How can a small protein grip a surface where aromatic rings, charged side chains and exposed backbone lie side by side? Rings favor being covered, while polar groups give up their water only at a cost. That was the problem posed by a patch of strands and loops on a D-alanyl-D-alanine carboxypeptidase from Bacillales.

The target sequence was: MPSLSPHSSSGRQAEQNQTSHTISSKEKTPASSSKARPVSWNKPSGGSYPVIGKNEPLWIDVAIKKQKVYIKSGSRTLYTMQASTGLDSSPDTTTPTGTYYIQAERGKWFYSPKYKEGAKYWVSWKNHGEFLFHSVPMNQNKQVLPADAANLGKKDSHGCIHLTVPDAKWVYEHIPYNTKVVIHA

The starting design, a helical minibinder of 69 residues, was: MTIFEEFYEEHMKEYDKEFADDMLELFKNVYNGKYSEEAFRKLRKKHPDHIRDAYKLFKAFLKLIKKRQ

Structure prediction before any mutation:
């Protein structure tokens, strides 16, 4: 009999790193809701990366409610990334919805002295550097900020799309200029 | 103080001199009606580590000159 415990509201649990919840069961249950668990900022969030063909009709599907980034080829999903999009606390923090195209600007590092935050592997999709895919935030010494890393998979940014460090690197290396990006609720 | 010195003091003291000087030169050109998108693109390419703040500073300067109309 399933022991459904409603007290397992995620959040302040001390058990953080890579909690693997494996149920040893032989039967397949109907569509079960997945349980939330911390995303490891230093690992690929969707497992092994796909091999991208020369003429793949690649596009990126950003699902804000799900906090996921899907790498797609036509109608197929090639990879699913965990993400953090902008907070809904004000119009200035939300991630803008719509259709965008990967811009020419990308780089391995940026840092804002005013906000004391930077990130690795940034790729612009709006306003030539204002809105980016990039890694979890880091301090000026390129050390991951623990609070933001712990929030990966939940809304946390001021409009950019945060990814694990390897996922951001993969986007930086493999997603070409002018790739379509659709951002929706 | 000039509008450019005022903007520097309010927004740009935390940045390295080379970036700040390049941004102020852009702002002087904007103010005098000589803005060039190509020049701003070259600036962003020269200062990739400041990519996010370059656009934010540009927008802040436009707001400042609008308020002084």
């Amino acid at each position: 009999m399933p022991s459904l415990s409603p007290h397992s509201s995620s959040g302040r649990q001390a058990e953080q790193n890579q909690t693997s919840h494996t149920i040893s069961s032989k039967e397949k249950t109907p569509a079960s809701s997945s349980k939330a668990r911390p995303v490891s900022w230093n690992k690929p969030s969707g497992g092994s990366y796909p091999v991208i063909g020369k003429n793949e009709p690649l596009w990126i599907d950003v699902a804000i409610k799900k906090q996921k980034v899907y790498i797609k080829s036509g109608s197929r999903t090639l990879y699913t990334m965990q993400a953090s999009t902008g907070l809904d606390s004000s119009p200035d923090t939300t991630t803008p919805t719509g259709t965008y195209y990967i811009q020419a600007e990308r780089g391995k590092w940026f840092y804002s002295p005013k906000y004391k935050e930077g990130a690795k592997y940034w790729v612009s999709w709006k306003n030539h550097g204002e809105f980016l895919f990039h890694s979890v935030p880091m301090n000026q010494n390129k050390q991951v900020l623990p609070a933001d890393a712990a929030n990966l998979g939940k809304k946390d940014s001021h409009g950019c799309i945060h990814l694990t460090v390897p996922d951001a690197k993969w986007v930086y290396e493999h997603i070409p200029y002018n790739t379509k990006v659709v951002i929706h609720a | 103080m000039t509008i450019f010195e005022e903007f520097y003091e309010e927004h740009m003291k935390e940045y390295d001199k080379e970036f700040a000087d390049d941004m102020l030169e852009l702002f002087k050109n904007v103010y005098n009606g000589k803005y060039s998108e190509e020049a701003f693109r070259k600036l962003r390419k020269k200062h990739p580590d400041h990519i996010r703040d370059a656009y934010k500073l540009f927008k802040a300067f436009l707001k400042l000159i609008k308020k002084r109309q």

No experiment stands behind these structures or binding outcomes; all are predictions. Each design was made from, and compared with, the best so far, called the reference. Mutations were always in the binder, and residues numbered above 100 belong to the target.

The first design changed R to V at position 52, and the modelled interaction got much weaker. From helix 4, arginine had lain against target F110 and C160 and hydrogen-bonded to the backbone of E130. Valine kept only F110, and neighboring I51 lost F110 and G129, suggesting that the disturbance spread beyond the mutated residue.

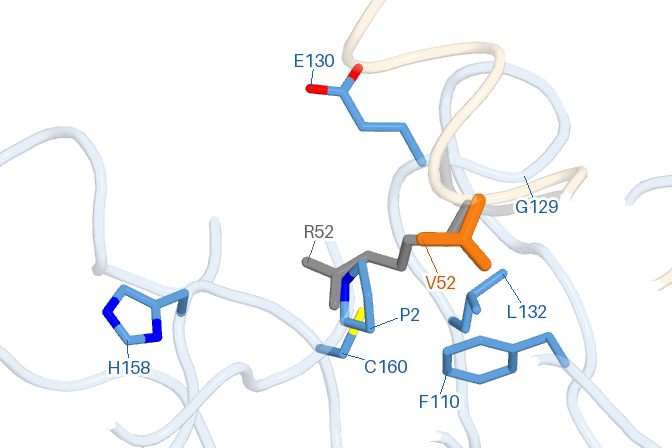
R to V at position 52, with the old side chain gray, the new one orange and target residues, including F110, E130 and C160, blue. The close-ups each come from a single predicted structure, whose polar contacts are dashed; the discussion ignores those that don't recur across predictions.

Next came E to P at position 14, H to Y at position 50 and R to A at position 52, a design predicted to bind more tightly. Proline retained the loop contact with target P113. Histidine had only grazed Y111, whereas tyrosine rested against P113, plausibly because aromatic faces suit proline rings. Alanine kept F110 without arginine's other contacts, and binder K56 gained E130. No single mutation could take the credit, and all three entered the reference.

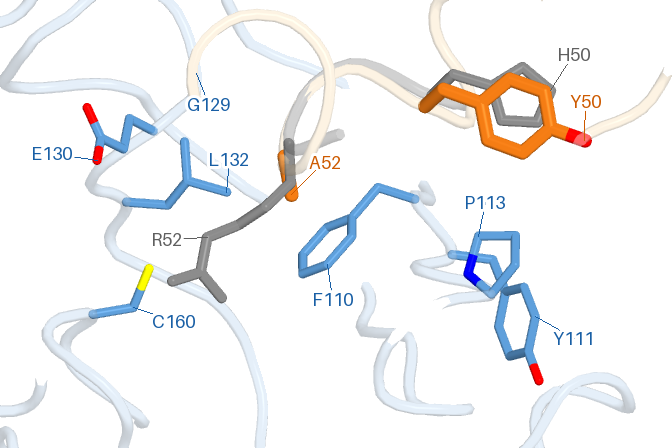
R to A at position 52 and H to Y at position 50, near target F110, Y111 and P113.

Combining Y to F at position 15, D to L at position 49 and Y to P at position 50 gave a design far inferior by the score. In the reference, both loop tyrosines met target P113, while D49 bonded to Y111, backbone to backbone. The variant could not be placed reliably, leaving the cause open.

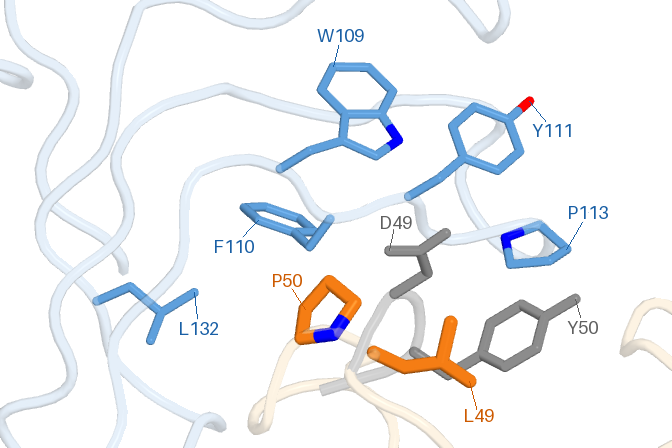
Y to P at position 50 and D to L at position 49, overlaid on the earlier pose near target F110, Y111 and P113.

With Y to V at position 50, I to Y at position 51 and Y to H at position 55, predicted binding was much weaker. The original residues had covered target P113, the patch formed by F110, W122 and G129, and the polar pair N127 and E130, respectively. Tyrosine may have been too bulky at 51, but there was no dependable structure to check.

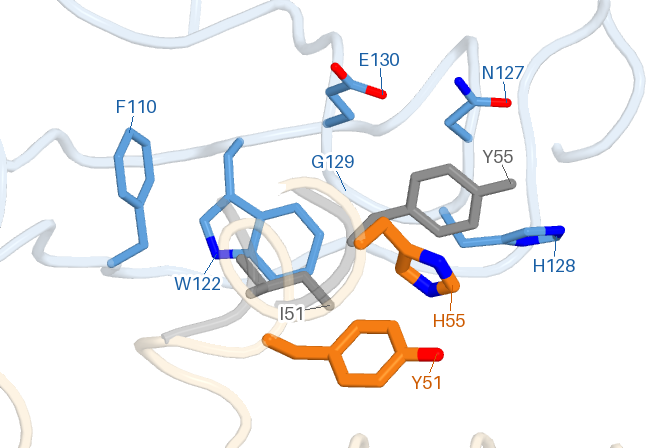
Y to H at position 55 and I to Y at position 51, laid onto the earlier pose beside target F110, W122 and E130.

Changing K to L at position 59 greatly weakened the modelled interaction. This helix 4 lysine had formed a salt bridge with target E130. Leucine merely brushed N127 and E130, and binder Y55 also lost E130. A positive charge apparently suited this acidic spot better than hydrocarbon did.

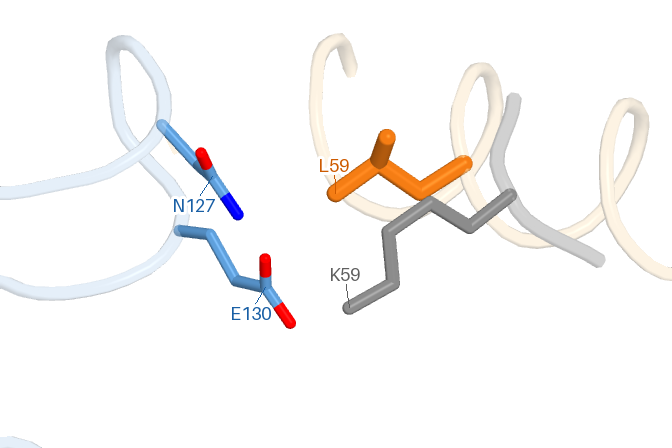
K to L at position 59, with target N127 and E130.

The design with I to T at position 51 was predicted to bind far more weakly, and its placement was uncertain. Isoleucine had nestled against target F110, W122 and G129. Threonine is similarly branched but smaller and polar, probably a poor match for those rings.

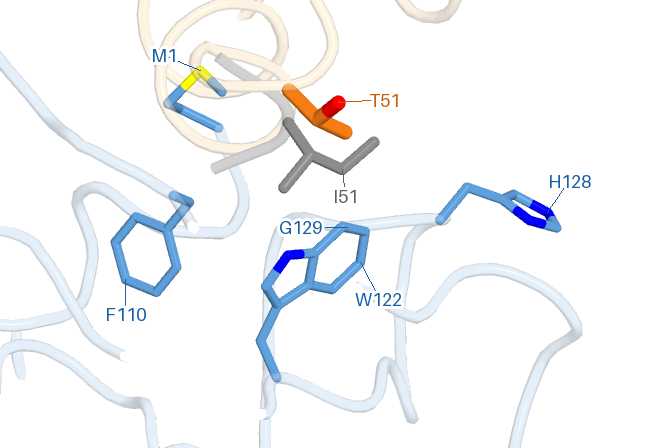
I to T at position 51, near target F110, W122 and G129.

Another design joined D to N at position 49, D to N at position 53 and Y to F at position 55, and proved far inferior by the score. Previously, D49 had bonded to the backbone of target Y111, D53 had hydrogen-bonded to S112, and Y55 had met N127 and E130. The mutations removed negative charges and a hydroxyl while largely preserving shape, but no trustworthy pose showed which loss mattered.

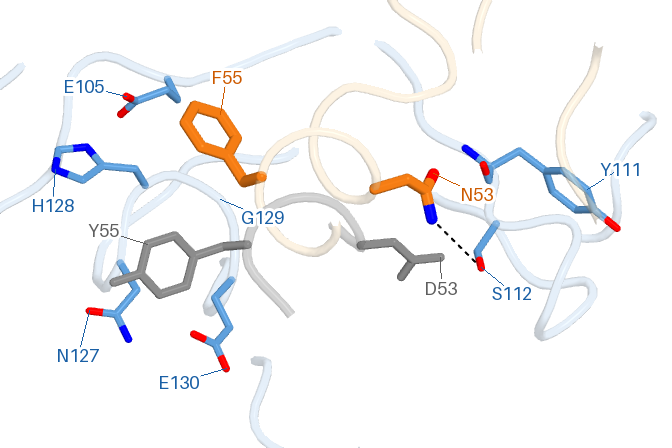
Y to F at position 55 and D to N at position 53, with target S112, N127 and E130.

When I to T at position 51 was paired with Y to N at position 55, the modelled interaction again got much weaker. No convincing complex emerged. Both helix 4 side chains had shrunk, presumably covering less of the target from F110 and W122 across to N127 and E130.

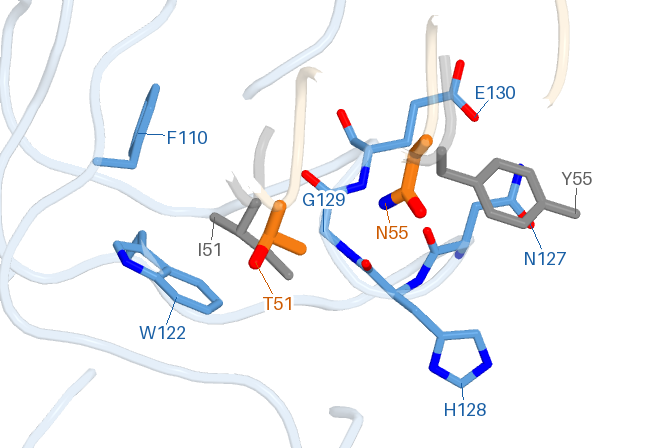
Y to N at position 55 and I to T at position 51, superimposed on the earlier pose near target W122, N127 and E130.

I to V at position 51, together with Y to F at position 55, was far inferior by the score. Valine retained target F110, W122 and G129, while phenylalanine kept E130 and traded N127 for G129. The binder shifted, and its K56 moved from E130 to Y115. Losing just a methylene and a hydroxyl seemed enough to reseat it.

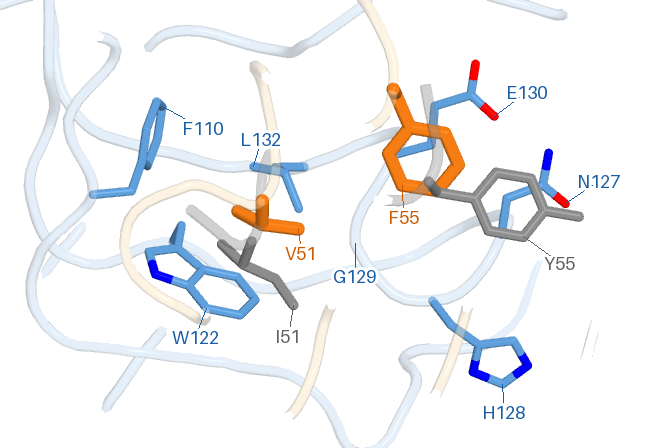
Y to F at position 55 and I to V at position 51, beside target F110, W122, G129 and E130.

The loop mutations P to G at position 48 and Y to L at position 50 made predicted binding much weaker. Proline had only skimmed target W109, F110 and W122, while tyrosine had leaned on P113. Added flexibility or the missing aromatic ring might explain why the model found no settled arrangement.

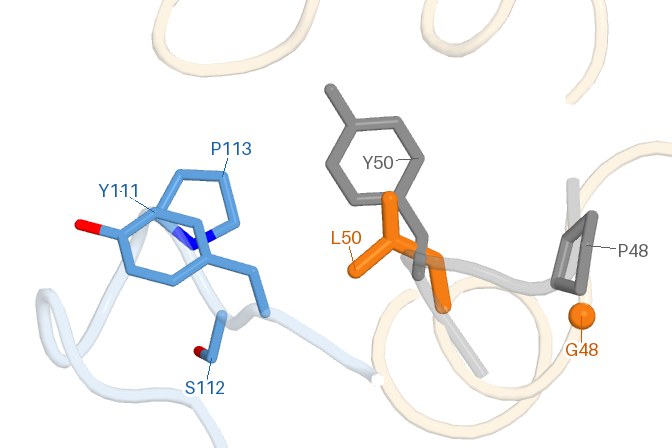
Y to L at position 50 and P to G at position 48, overlaid on the earlier pose with target Y111, S112 and P113.

After a mutation of Y to I at position 15, the modelled interaction became far weaker. Tyrosine had rested on target P113, and with isoleucine the binder had no reliable position. This suggested that the flat ring offered something a branched hydrocarbon could not.

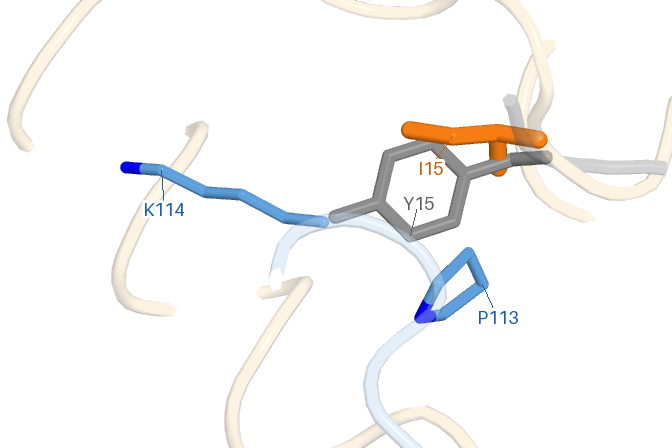
Y to I at position 15, laid onto the earlier pose beside target P113 and K114.

On its own, D to L at position 49 strengthened the modelled interaction. The backbone hydrogen bond to target Y111 survived, and leucine added packing against F110 and Y111. A nonpolar side chain probably suited these rings better than a carboxylate. Leucine joined the reference, and its earlier poor showing now pointed toward the accompanying mutations at 15 and 50.

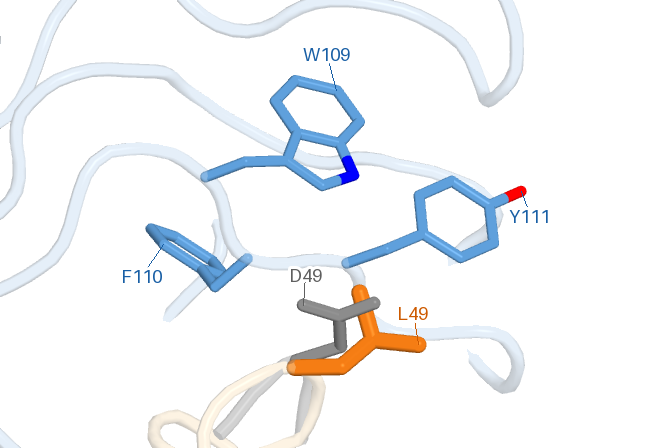
D to L at position 49, with target W109, F110 and Y111.

Changing R to A at position 41 left predicted binding about the same. Neither side chain at this helix 3 position made lasting contact with the target, and the reference kept arginine.

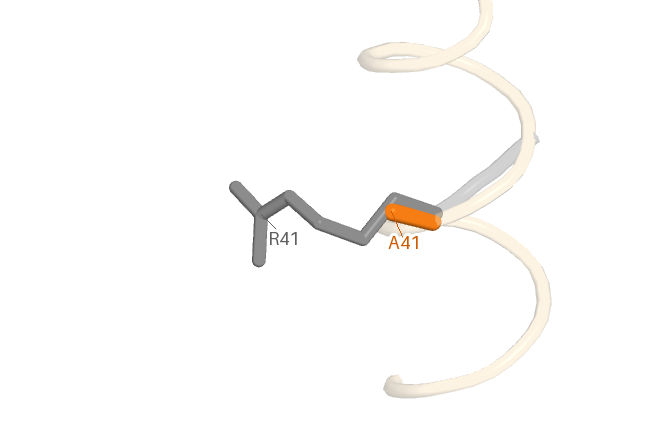
R to A at position 41, with no target residue near enough to draw.

A design carrying R to Q at position 44, I to Q at position 51 and Y to L at position 55 was predicted to bind much more weakly. From helix 3, R44 had formed a salt bridge with target E105 and lain against H128. Its charge vanished along with the nonpolar side chain facing W122 and the ring facing N127 and E130. Any of these losses could have contributed, and the pose was unresolved.

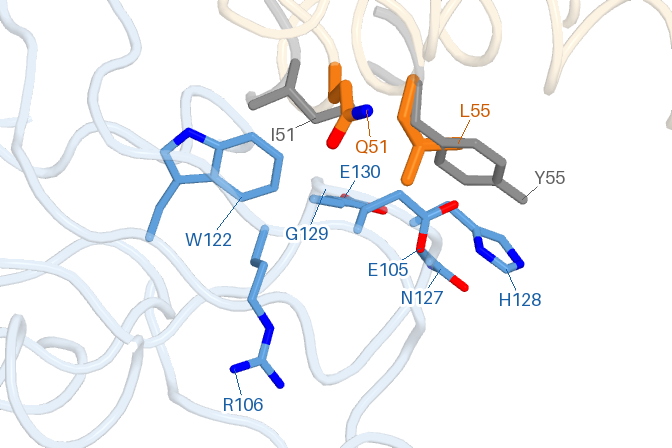
I to Q at position 51 and Y to L at position 55, superimposed on the earlier pose near target W122, N127 and E130.

Y to R at position 15, R to Q at position 44 and A to I at position 52 together were far inferior by the score. No credible placement remained. The ring on target P113 and the charge facing E105 were gone, and a branched residue replaced alanine beside F110. That echoed valine at 52, without isolating branching as the cause.

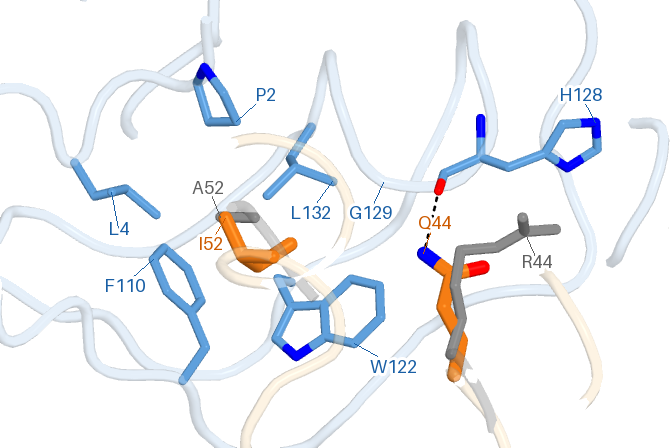
A to I at position 52 and R to Q at position 44, near target F110, W122 and H128.

Pairing Y to V at position 50 with K to L at position 59 left the modelled interaction much weaker. Valine still reached target P113, and binder P14 and Y15 gained K114. However, the E130 salt bridge disappeared and I51 lost F110 and G129, losses that apparently outweighed the gains.

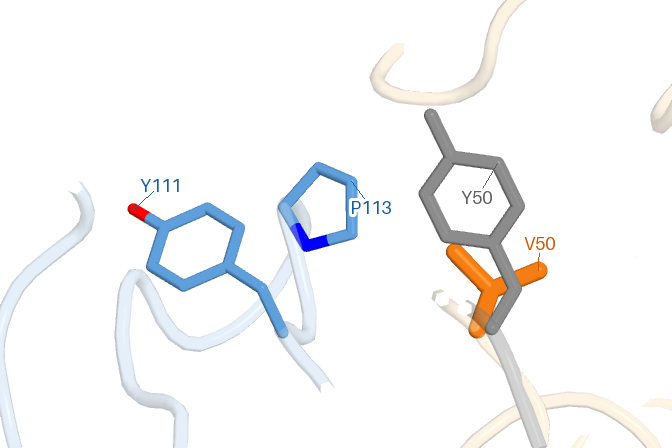
Y to V at position 50, beside target Y111 and P113.

With I to V at position 51, D to H at position 53 and K to R at position 56, the design was predicted to bind far more weakly. These helix 4 positions had engaged the target's aromatic patch, S112 and E130, respectively. Without a dependable pose, contacts could not explain the result.

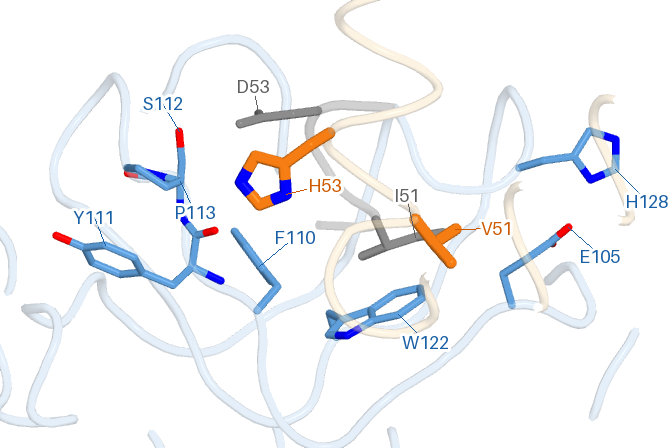
D to H at position 53 and I to V at position 51, with target F110, S112 and W122.

E to L at position 9 and P to I at position 48 produced a design superior by the score. Position 9, in helix 1, had no persistent target contact before or after. Isoleucine at 48 settled against W122, which proline had scarcely reached. Covering that indole was a plausible explanation, though neither mutation was tested alone. Both were kept.

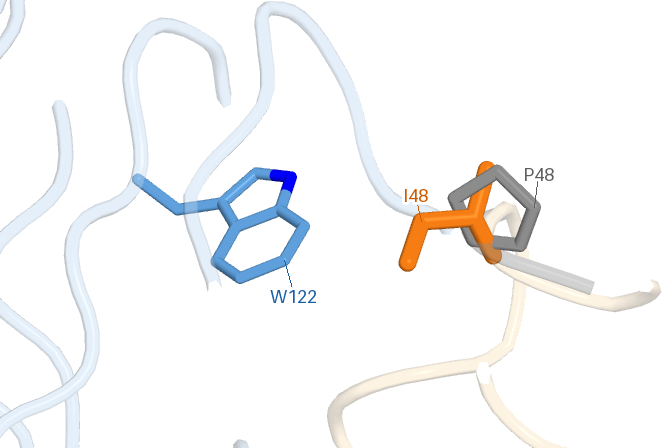
P to I at position 48, beside target W122.

That design was the best overall, predicted to bind far more tightly than the start, with a confidently modelled interface. Its sequence was: MTIFEEFYLEHMKPYDKEFADDMLELFKNVYNGKYSEEAFRKLRKKHILYIADAYKLFKAFLKLIKKRQ

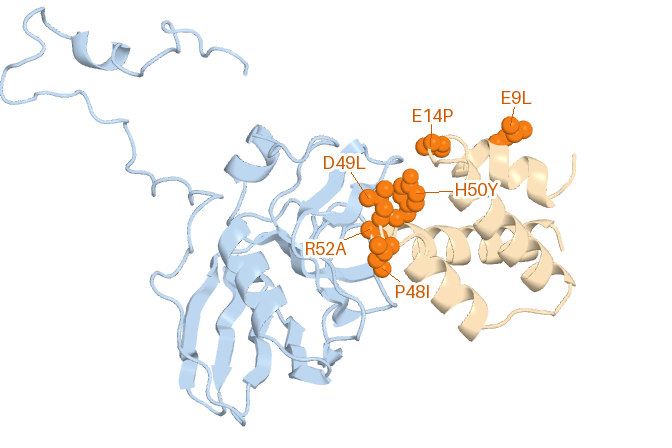
The final complex, with the target pale blue, the binder pale orange and side chains that differ from the start as orange spheres.

So what did this target want? The predictions favored a nonpolar center over target F110, Y111 and W122: isoleucine at binder positions 48 and 51, leucine at 49 with its backbone bond intact, and a small alanine at 52. They favored tyrosines at 15 and 50 against P113, with clearer evidence for 15, and lysine at 59 opposite E130. The best design also retained R44 against E105, D53 against S112, and Y55 and K56 against E130, although these were only mutated in combinations. The predictions argued against a polar residue at 51, a branched one at 52, losing the ring at 15 or removing the charge at 59.